A binder for this site on a GrpB family protein from Actinomycetota has to satisfy several kinds of chemistry at once. The target's strands carry greasy side chains, while the surrounding loops and helices mix aromatic rings, charged groups and backbone atoms able to form hydrogen bonds. Covering a nonpolar surface releases water, which generally helps, but covering a polar group is costly unless the binder supplies a new partner.

Target sequence: MDEPARYPVDGLVAYDDTWPSQFEAARGGLVAVLGPAWTVEHIGSTAVPGLLAKPVIDLAVRIAPDAALAAYDDALASAGWLQVGSSVSSHGVRMRLEGAVRTHIAHFFPAEAWDTAHQHLFVAWLRAHDEDRRRYAELKQTLWADGTWGRTYTAAKGAFVQEVVDRARADLGLPPVSVADKP

Starting design, a 63-residue minibinder: QEDDEEAAEEMMEELQAQIEEEQERAEQTDDEEEQEEAEEMLEQLREELLEYFEKDGFTLDFI

Co-folded model of the target and the binder:
């Protein structure tokens, strides 16, 4: 029985020890464009040692106080940070491509949303909780092996991410939030 | 549902192939006008690809 051969270009790979340095290079480039008041942190699966991931470096960027992201549109574009969508409801997103392959995604947050952004909580939880980290790795491998892609893949991951974020927020005494991209 | 996901996946693969083709064209030519045309096409193709990434709910991919 032949397996489906339809894999996305940026398929799942084993954790790569160079991902932290790839993050640091991108962070340095962003700070050079934006200035040191813009905090940049490593998020996503590539920020969790030992976790298989798509080889895409995700960055969370705290917008500097009194700054407007739109004022930096030209500078970010000149540095290769392409705008994704004109109306992301929860935060701004920029992406870098190598050819047609996503290599980096930068997520911009207003300062008032920074401390409770679920993206930070999810990463921190997986770094601290081996069992949930293993559960996530197994879920991703199962979905990938079955040829699951696109919205079905995202939906299946979303339930797990929501479960973990719900636990992390409850642990901090915070009300739940939705992890979905759009309102 | 399944058909919508297959169609989106096929379009993304098609855009990716076109981008690779235009990159090769831009890299292989010595003609400045042809290089400019290929770079303009690449910009258009990348914008179209980014619209697909937005529609796929890419925020969860970084998690």
């Amino acid at each position: 029985m032949d397996e489906p051969a339809r894999y996305p270009v940026d398929g799942l790979v084993a954790y790569d020890d160079t991902w932290p340095s790839q993050f640091e290079a991108a962070r340095g480039g962003l700070v050079a464009v934006l200035g040191p008041a813009w905090t940049v942190e490593h998020i996503g699966s590539t920020a969790v040692p030992g976790l298989l991931a798509k080889p895409v470096i995700d960055l969370a960027v705290r917008i500097a106080p009194d700054a407007a992201l739109a004022a930096y549109d030209d500078a970010l574009a000149s540095a290769g940070w392409l705008q994704v969508g004109s109306s992301v409801s929860s935060h701004g997103v920029r992406m870098r491509l190598e050819g047609a392959v996503r290599t980096h995604i930068a997520h911009f947050f207003p300062a008032e949303a920074w401390d409770t952004a679920h993206q930070h909580l999810f990463v921190a939880w997986l770094r601290a909780h081996d069992e949930d980290r293993r559960r996530y790795a197994e879920l991703k491998q199962t979905l990938w092996a079955d040829g699951t892609w696109g919205r079905t893949y995202t939906a299946a991951k979303g339930a797990f991410v929501q479960e973990v974020v719900d636990r992390a927020r409850a642990d901090l005494g915070l009300p739940p939030v939705s992890v979905a991209d759009k309102p | 549902q399944e058909d919508d996901e297959e169609a989106a996946e096929e379009m993304m693969e098609e855009l990716q192939a076109q981008i690779e083709e235009e990159q090769e064209r831009a890299e292989q030519t010595d003609d400045e006008e042809e290089q400019e045309e290929a770079e303009e096409m690449l910009e258009q193709l990348r914008e179209e690809l980014l619209e697909y990434f937005e529609k796929d709910g890419f925020t969860l991919d970084f998690i």

All structures and outcomes here are computed rather than measured, with each change in binding reflecting how a structure prediction rates that variant's interface. The starting design, which has no reliably predicted placement on the target, is the current lead until a variant displaces it. Substitutions always refer to the binder.

## Variant 1: E54L

E54L, in the second helix, underperforms the starting design in silico. It trades a carboxylate for a nonpolar side chain, but neither version docks convincingly, so contacts cannot explain the result. The starting design stays.

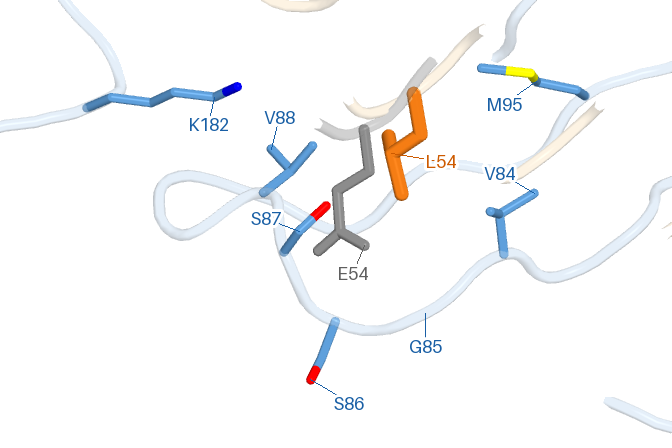
E54L near target V84, S87 and M95, with the old side chain in gray, the new one in orange and target residues in blue. Here and below, any dashes link polar atoms that lie close in one sampled model; the text follows the consensus of the predictions, so the two can differ.

## Variant 2: R46Q/F58A

R46Q/F58A brings a predicted gain and becomes the current lead. The binder now has a defined pose, in which Q46, in the second helix, rests against target L97 and hydrogen bonds to the backbone of G99. A58, in the C-terminal loop, only grazes target M95, R102 and I105. The new hydrogen bond or the removal of a bulky ring could be responsible, since the two arrive together.

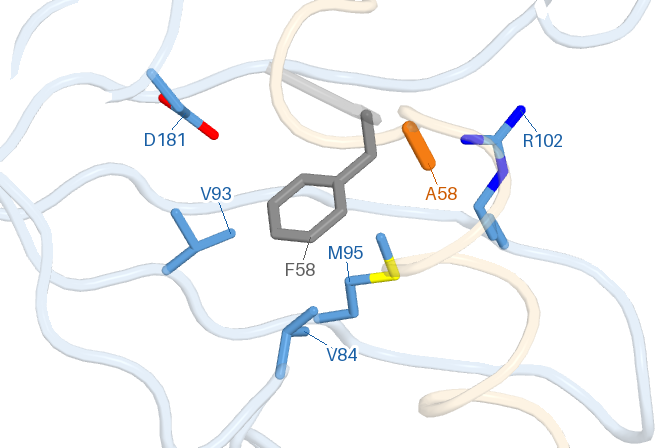
F58A beside target V93, M95 and R102.

## Variant 3: I63K

With I63K, the modelled interaction gets much weaker. The terminal isoleucine only brushes target S45 and K157, yet with lysine there the binder loses its reliable placement. A positive charge near target K157 may be unwelcome, though such light contacts hardly explain so large an effect. The substitution is dropped.

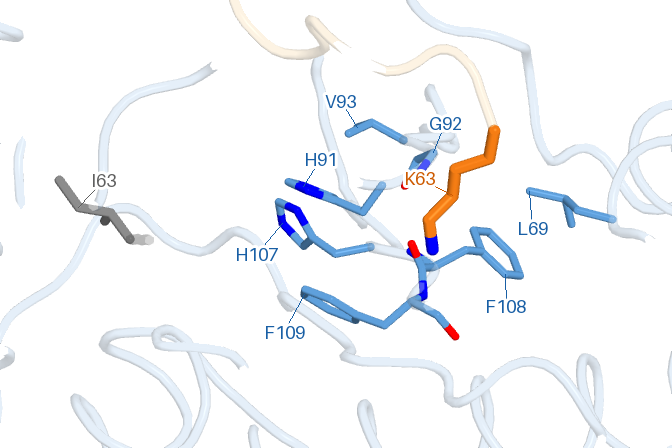
I63K near target H91, V93 and H107, with the variant laid onto the earlier design's pose.

## Variant 4: L50V/T59V

L50V/T59V is computed to be favorable, and both substitutions are kept. In the second helix, L50 lay against target L82, M95 and L97, whereas V50 meets L82, V84 and L97. In the loop, T59 made only glancing contacts, and V59 settles onto target M95. The two valines plausibly share this greasy surface well. Binder K55 and D56 also gain backbone hydrogen bonds to target R151.

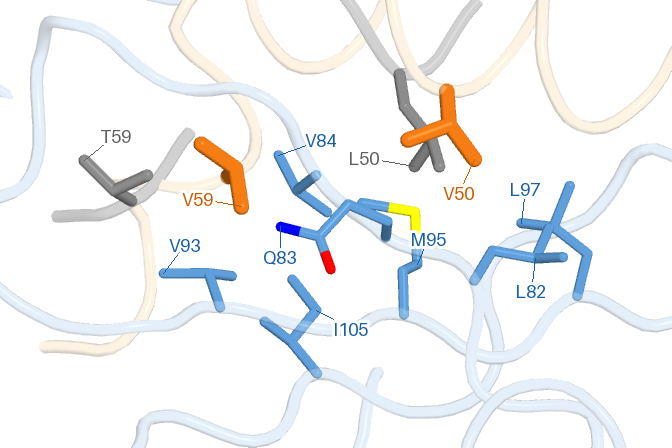
L50V/T59V among target L82, V84, M95 and L97.

## Variant 5: I19N

I19N causes a large predicted loss and is discarded. From the first helix, I19 covers target G99 and A100, and with asparagine no dependable pose remains. Glycine and alanine offer a small surface with no polar side chains, which probably suits a hydrocarbon better than an amide.

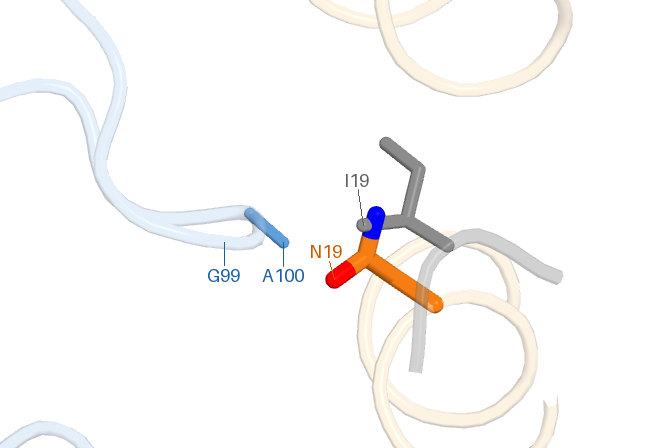
I19N opposite target G99 and A100.

## Variant 6: M12I/E13M/E14L/F53Y

M12I/E13M/E14L/F53Y outperforms the current lead in silico and replaces it. In the first helix, I12 keeps methionine's contact with target Y7, M13 newly reaches that ring, and position 14 stays off the interface. In the second, Y53 retains phenylalanine's contacts with target Y7, M95 and R102 and adds a hydrogen bond to the backbone of A100. Binder E54 also gains one to target S87. The tyrosine hydroxyl is an appealing explanation, but its share is not isolated.

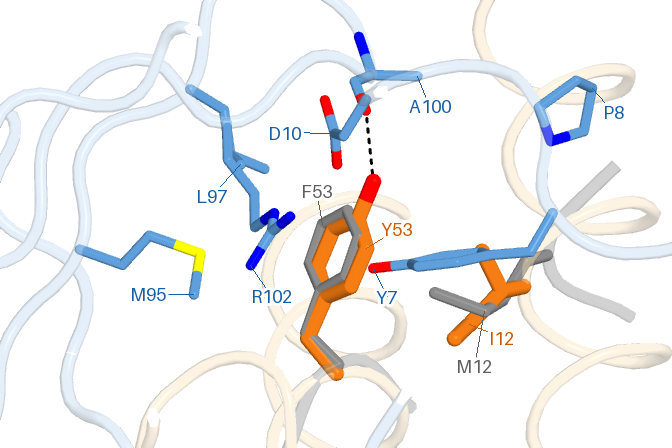
F53Y and M12I around target Y7, M95, A100 and R102.

## Variant 7: E6Q/Q46V/K55Q/V59Y

E6Q/Q46V/K55Q/V59Y is computed to be strongly unfavorable, so none of it is kept. Valine cannot make Q46's hydrogen bond to target G99 and only skims L82 and L97. Q55 loses the backbone bond to target R151, Y59 adds target V93 to the existing V84 contact, and position 6 remains uninvolved. Binder I12, I19 and V50 also lose contacts, suggesting a disturbance across both helices that cannot be pinned on one substitution.

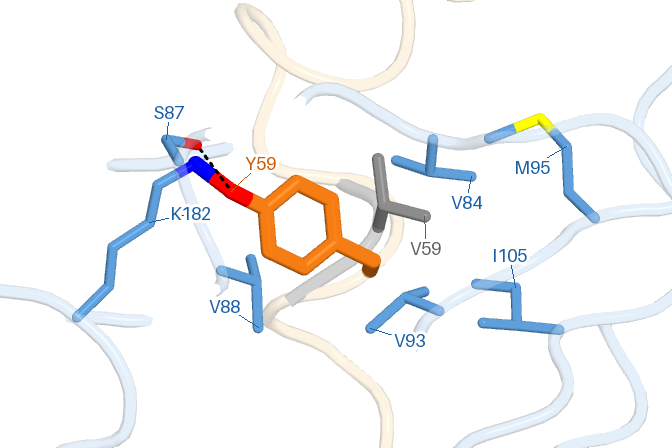
V59Y near target V84, V93 and M95.

## Variant 8: L49A/E54R

L49A/E54R leaves the modelled interaction essentially unchanged, and the current lead stands. Alanine at 49 still reaches target A100, as leucine did. R54 keeps the contact with target V84 but gives up E54's hydrogen bonds to S87 and R151. Those bonds may be dispensable, or offset by new contacts such as binder E5 against target W149.

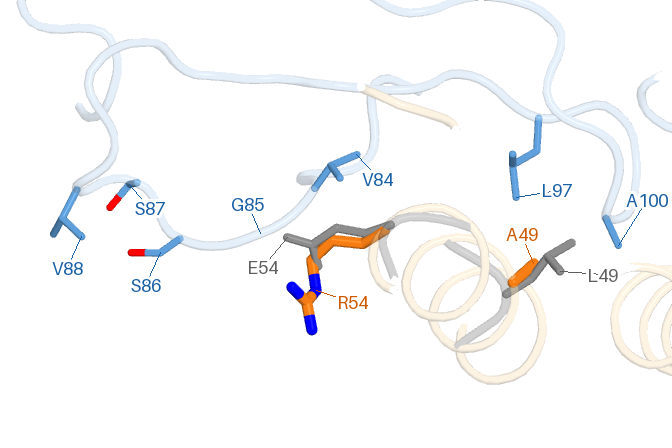
E54R and L49A with target V84, S87 and A100.

## Variant 9: L60Y/F62L

L60Y/F62L produces neither a predicted gain nor a loss, and is not adopted. Y60 leans on target V88, which leucine only brushed. L62 keeps phenylalanine's contacts with target D58, H107 and Q119 while losing I43 and H91. The two loop changes may cancel, or the ring at 62 may add little among mostly polar neighbors.

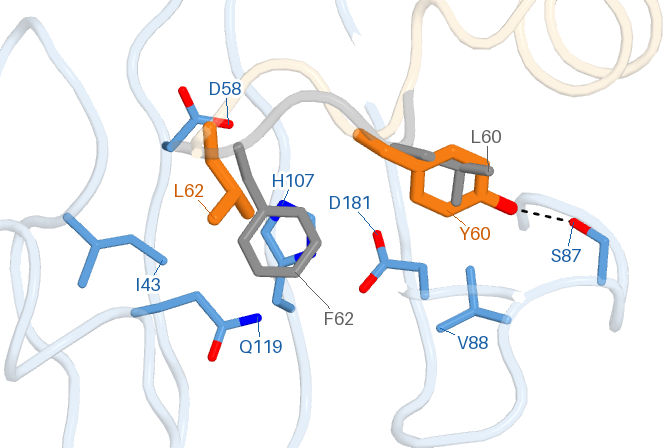
F62L and L60Y near target D58, V88, H107 and Q119.

## Variant 10: E51K/F62N

The modelled interaction gets stronger with E51K/F62N, the new current lead. Position 51 has no lasting target contact before or after. N62 leaves the phenylalanine's site and hydrogen bonds to the backbone of target S45, K54 and V56, while binder D61 switches its salt bridge from target K157 to R102. An amide can both donate and accept hydrogen bonds, which suits exposed backbone. That makes F62N the likelier cause, although a contribution from the charge reversal at 51 cannot be excluded.

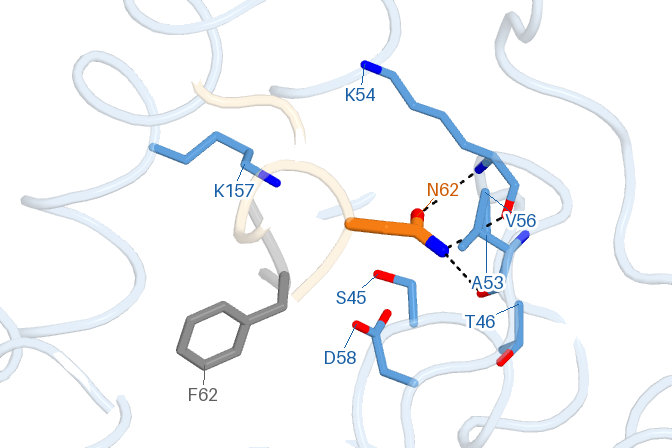
F62N beside target S45, K54 and V56, with the old binder laid onto the new pose.

## Variant 11: M13P/V50A/E54A/L60N

M13P/V50A/E54A/L60N performs about as well as the current lead in silico and is set aside. P13 loses a faint contact with target R6 and Y7. A50 retains target L82 and M95 but not V84 or L97, and A54 stays on V84 without the hydrogen bond to G85. N60, like leucine, only grazes target H107 and T154. New contacts, including a salt bridge from binder E5 to target R151, may compensate.

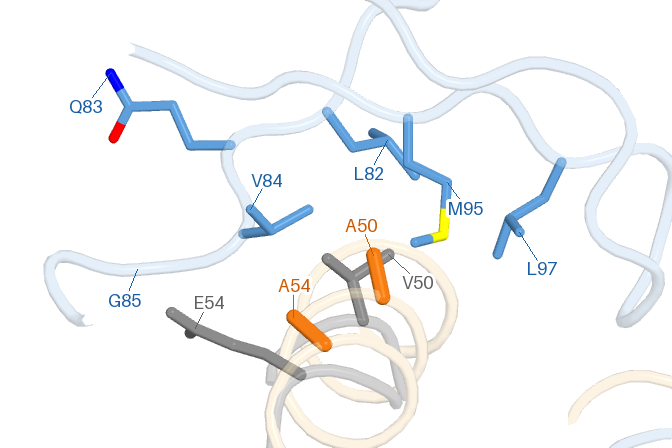
V50A and E54A over target L82, V84, M95 and L97.

## Variant 12: E9N/Q46I

E9N/Q46I underperforms by a wide margin in silico and is rejected. N9, in the first helix, still touches target W149, but I46 forfeits the hydrogen bond to target G99 and nearly leaves L97. The pose shifts, and binder I12, I19 and V50 lose the same contacts as in variant 7. The repetition suggests that Q46 holds the helices in place, though E9N may also contribute.

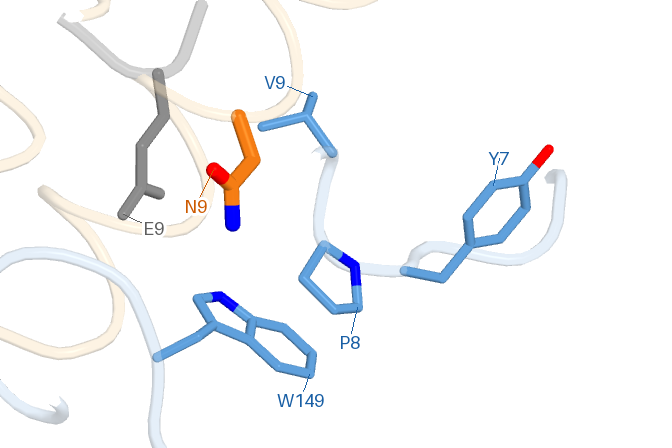
E9N near target Y7, P8 and W149.

## Variant 13: I19L/A58S

A large predicted loss follows I19L/A58S, so the current lead stays. L19 keeps target A100 but loses G99. S58 gives up alanine's close contact and backbone hydrogen bond with target R102, and binder D61 loses its salt bridge to that arginine. Both changes are chemically modest, so at least one position seems to demand a precise fit.

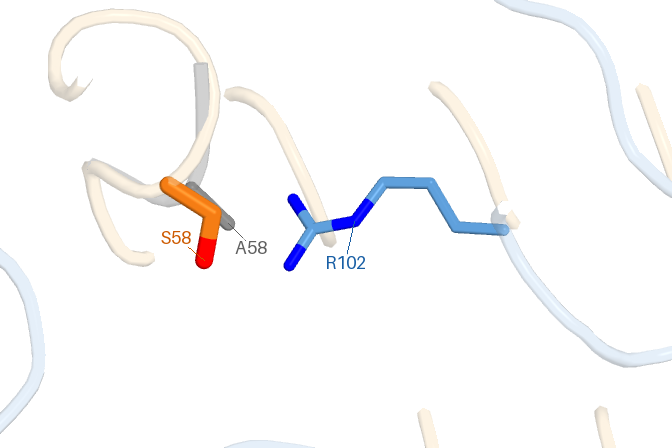
A58S next to target R102.

## Variant 14: E9L

E9L makes the modelled interaction far weaker and is not carried forward. Leucine keeps glutamate's contact with target W149 and even adds P8, so local packing does not explain the result. The visible losses are distant: binder A58 leaves target R102, and N62 loses its bonds to target S45. Additional nonpolar contact in one place is no guarantee of a better interface overall.

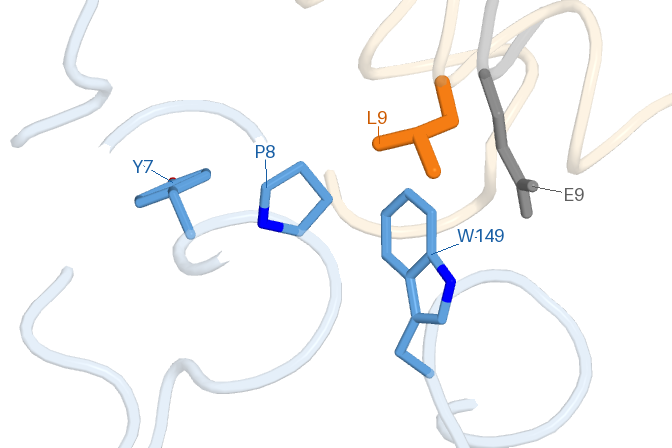
E9L beside target P8 and W149.

## Variant 15: L60N

L60N alone yields a predicted gain and becomes the current lead. Leucine only skimmed target H107, T154 and K157, whereas asparagine hydrogen bonds to target D181. Binder Q16 and D56 gain hydrogen bonds to target Y7, while N62 loses one to S45. An amide seems to suit these polar surroundings, but context matters: in variant 11, the same substitution made no bond to D181 and came with no net gain.

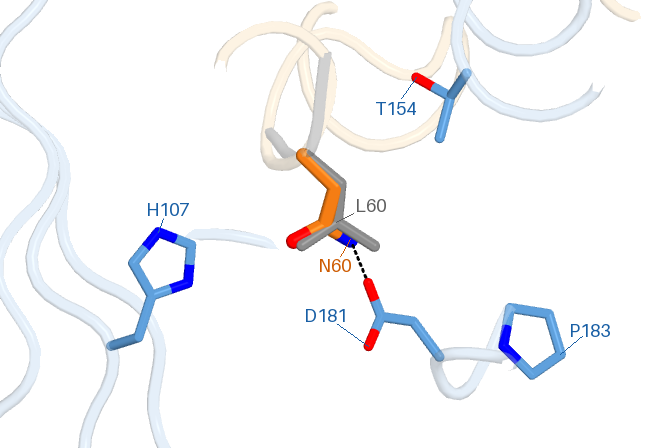
L60N among target H107, T154 and D181.

## Variant 16: Q16I/E20N/A58G/I63Q

Q16I/E20N/A58G/I63Q is computed to be highly unfavorable and is dropped. In the first helix, I16 keeps only target A100, losing R6 and Y7, and N20 loses glutamate's salt bridge to target R6. In the loop, G58 nearly lets go of target R102, while Q63 lacks isoleucine's contact with target D58 and its backbone bonds to S45 and Y136. The pose shifts, and with so many links broken together, no single cause stands out.

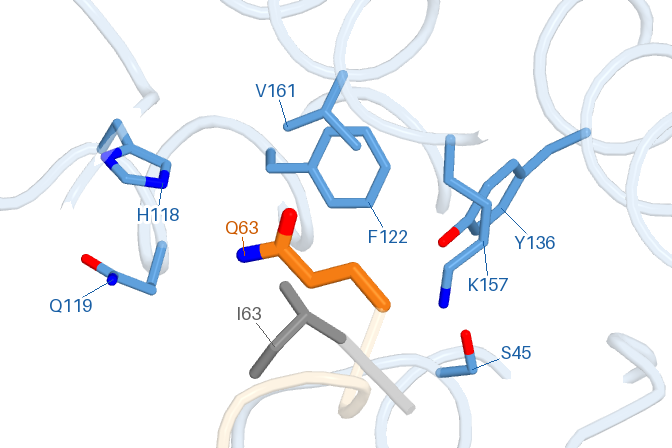
I63Q near target S45, Y136 and K157.

## Variant 17: E10R/Q16I

E10R/Q16I is computed to be roughly neutral, leaving the current lead in place. Position 10 makes no persistent target contact with either charge. I16 again keeps target A100 while losing R6 and the hydrogen bond to Y7. Those contacts appear expendable, which suggests that Q16I alone does not account for variant 16.

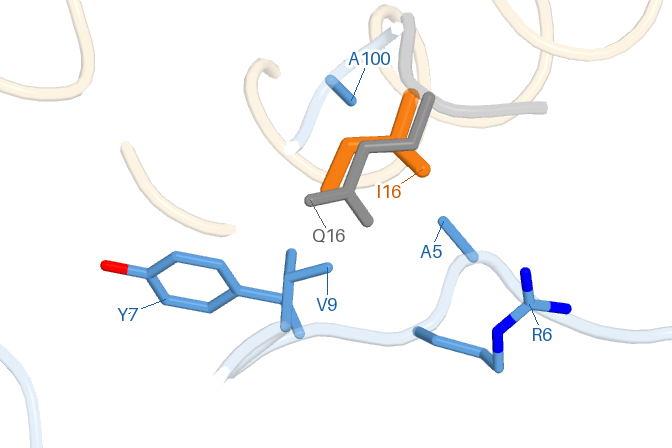
Q16I near target R6, Y7 and A100.

## Variant 18: E5D/Q16I

E5D/Q16I makes no appreciable difference in silico and is not kept. In the first helix, D5 forms a salt bridge with target R151, which glutamate only brushed, but binder E54 loses its backbone bond to that arginine. I16 lies against target A5 and A100 instead of R6 and A100, and lacks the bond to Y7. These exchanges may simply balance.

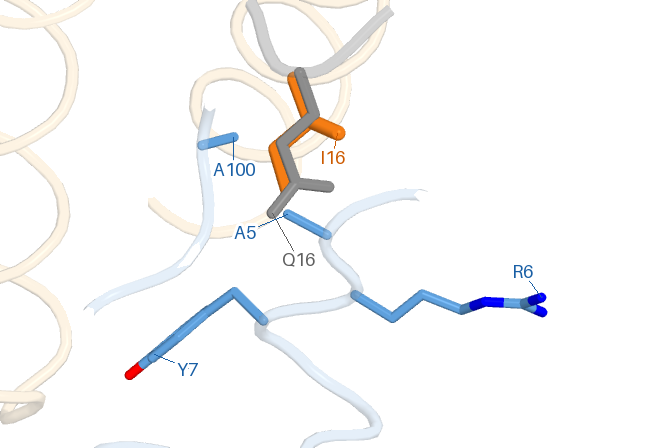
Q16I beside target A5, R6, Y7 and A100.

## The resulting design

The best design overall is variant 15, which accumulates the substitutions of variants 2, 4, 6, 10 and 15. It far outperforms the start in silico, and its interface is predicted with confidence.

Final sequence: QEDDEEAAEEMIMLLQAQIEEEQERAEQTDDEEEQEEAEEMLEQLQEELVKYYEKDGAVNDNI

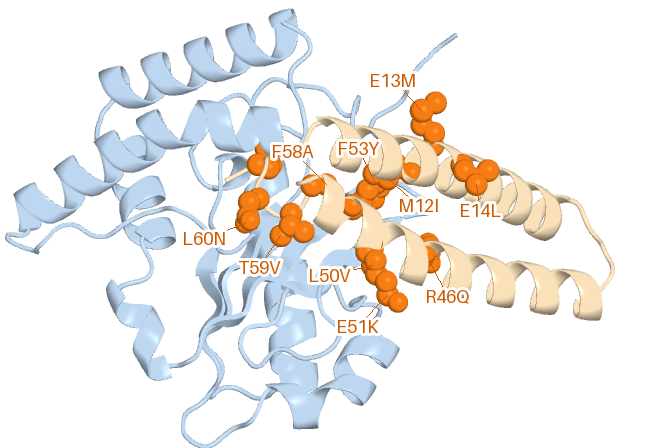
The whole final complex, with the target in pale blue, the binder in pale orange and side chains that differ from the start as orange spheres.

## What this target wants

Along the helices, the predictions favor nonpolar contact edged with hydrogen bonds to the target's backbone. Binder V50 covers target L82, V84, M95 and L97, I19 covers G99 and A100, and I12 meets Y7. Binder Y53 combines an aromatic ring with a bond to target A100, and Q46 offers an amide to target G99. Binder E9 is best retained against target W149, where it also hydrogen bonds in the final model.

At the binder's C-terminal end, they favor compact residues and polar partners. The backbone at 54 to 56 engages target R151, A58 fits against target R102, and V59 rests on target V93. Binder N60 bonds to target D181, D61 pairs with target K54 and R102, and N62 bonds to the backbone of target S45, K54 and V56. Binder I63 anchors the end at target S45, D58 and Y136.

The clearest things to avoid are asparagine at binder position 19, leucine at 9 and lysine at 63, each a large predicted loss by itself. Branched nonpolar residues at 46 and serine or glycine at 58 are also suspect, though they appear only in combinations. Positions 5, 10, 16 and 49 look more forgiving, and at 54 the side chain appears replaceable once the binder is docked.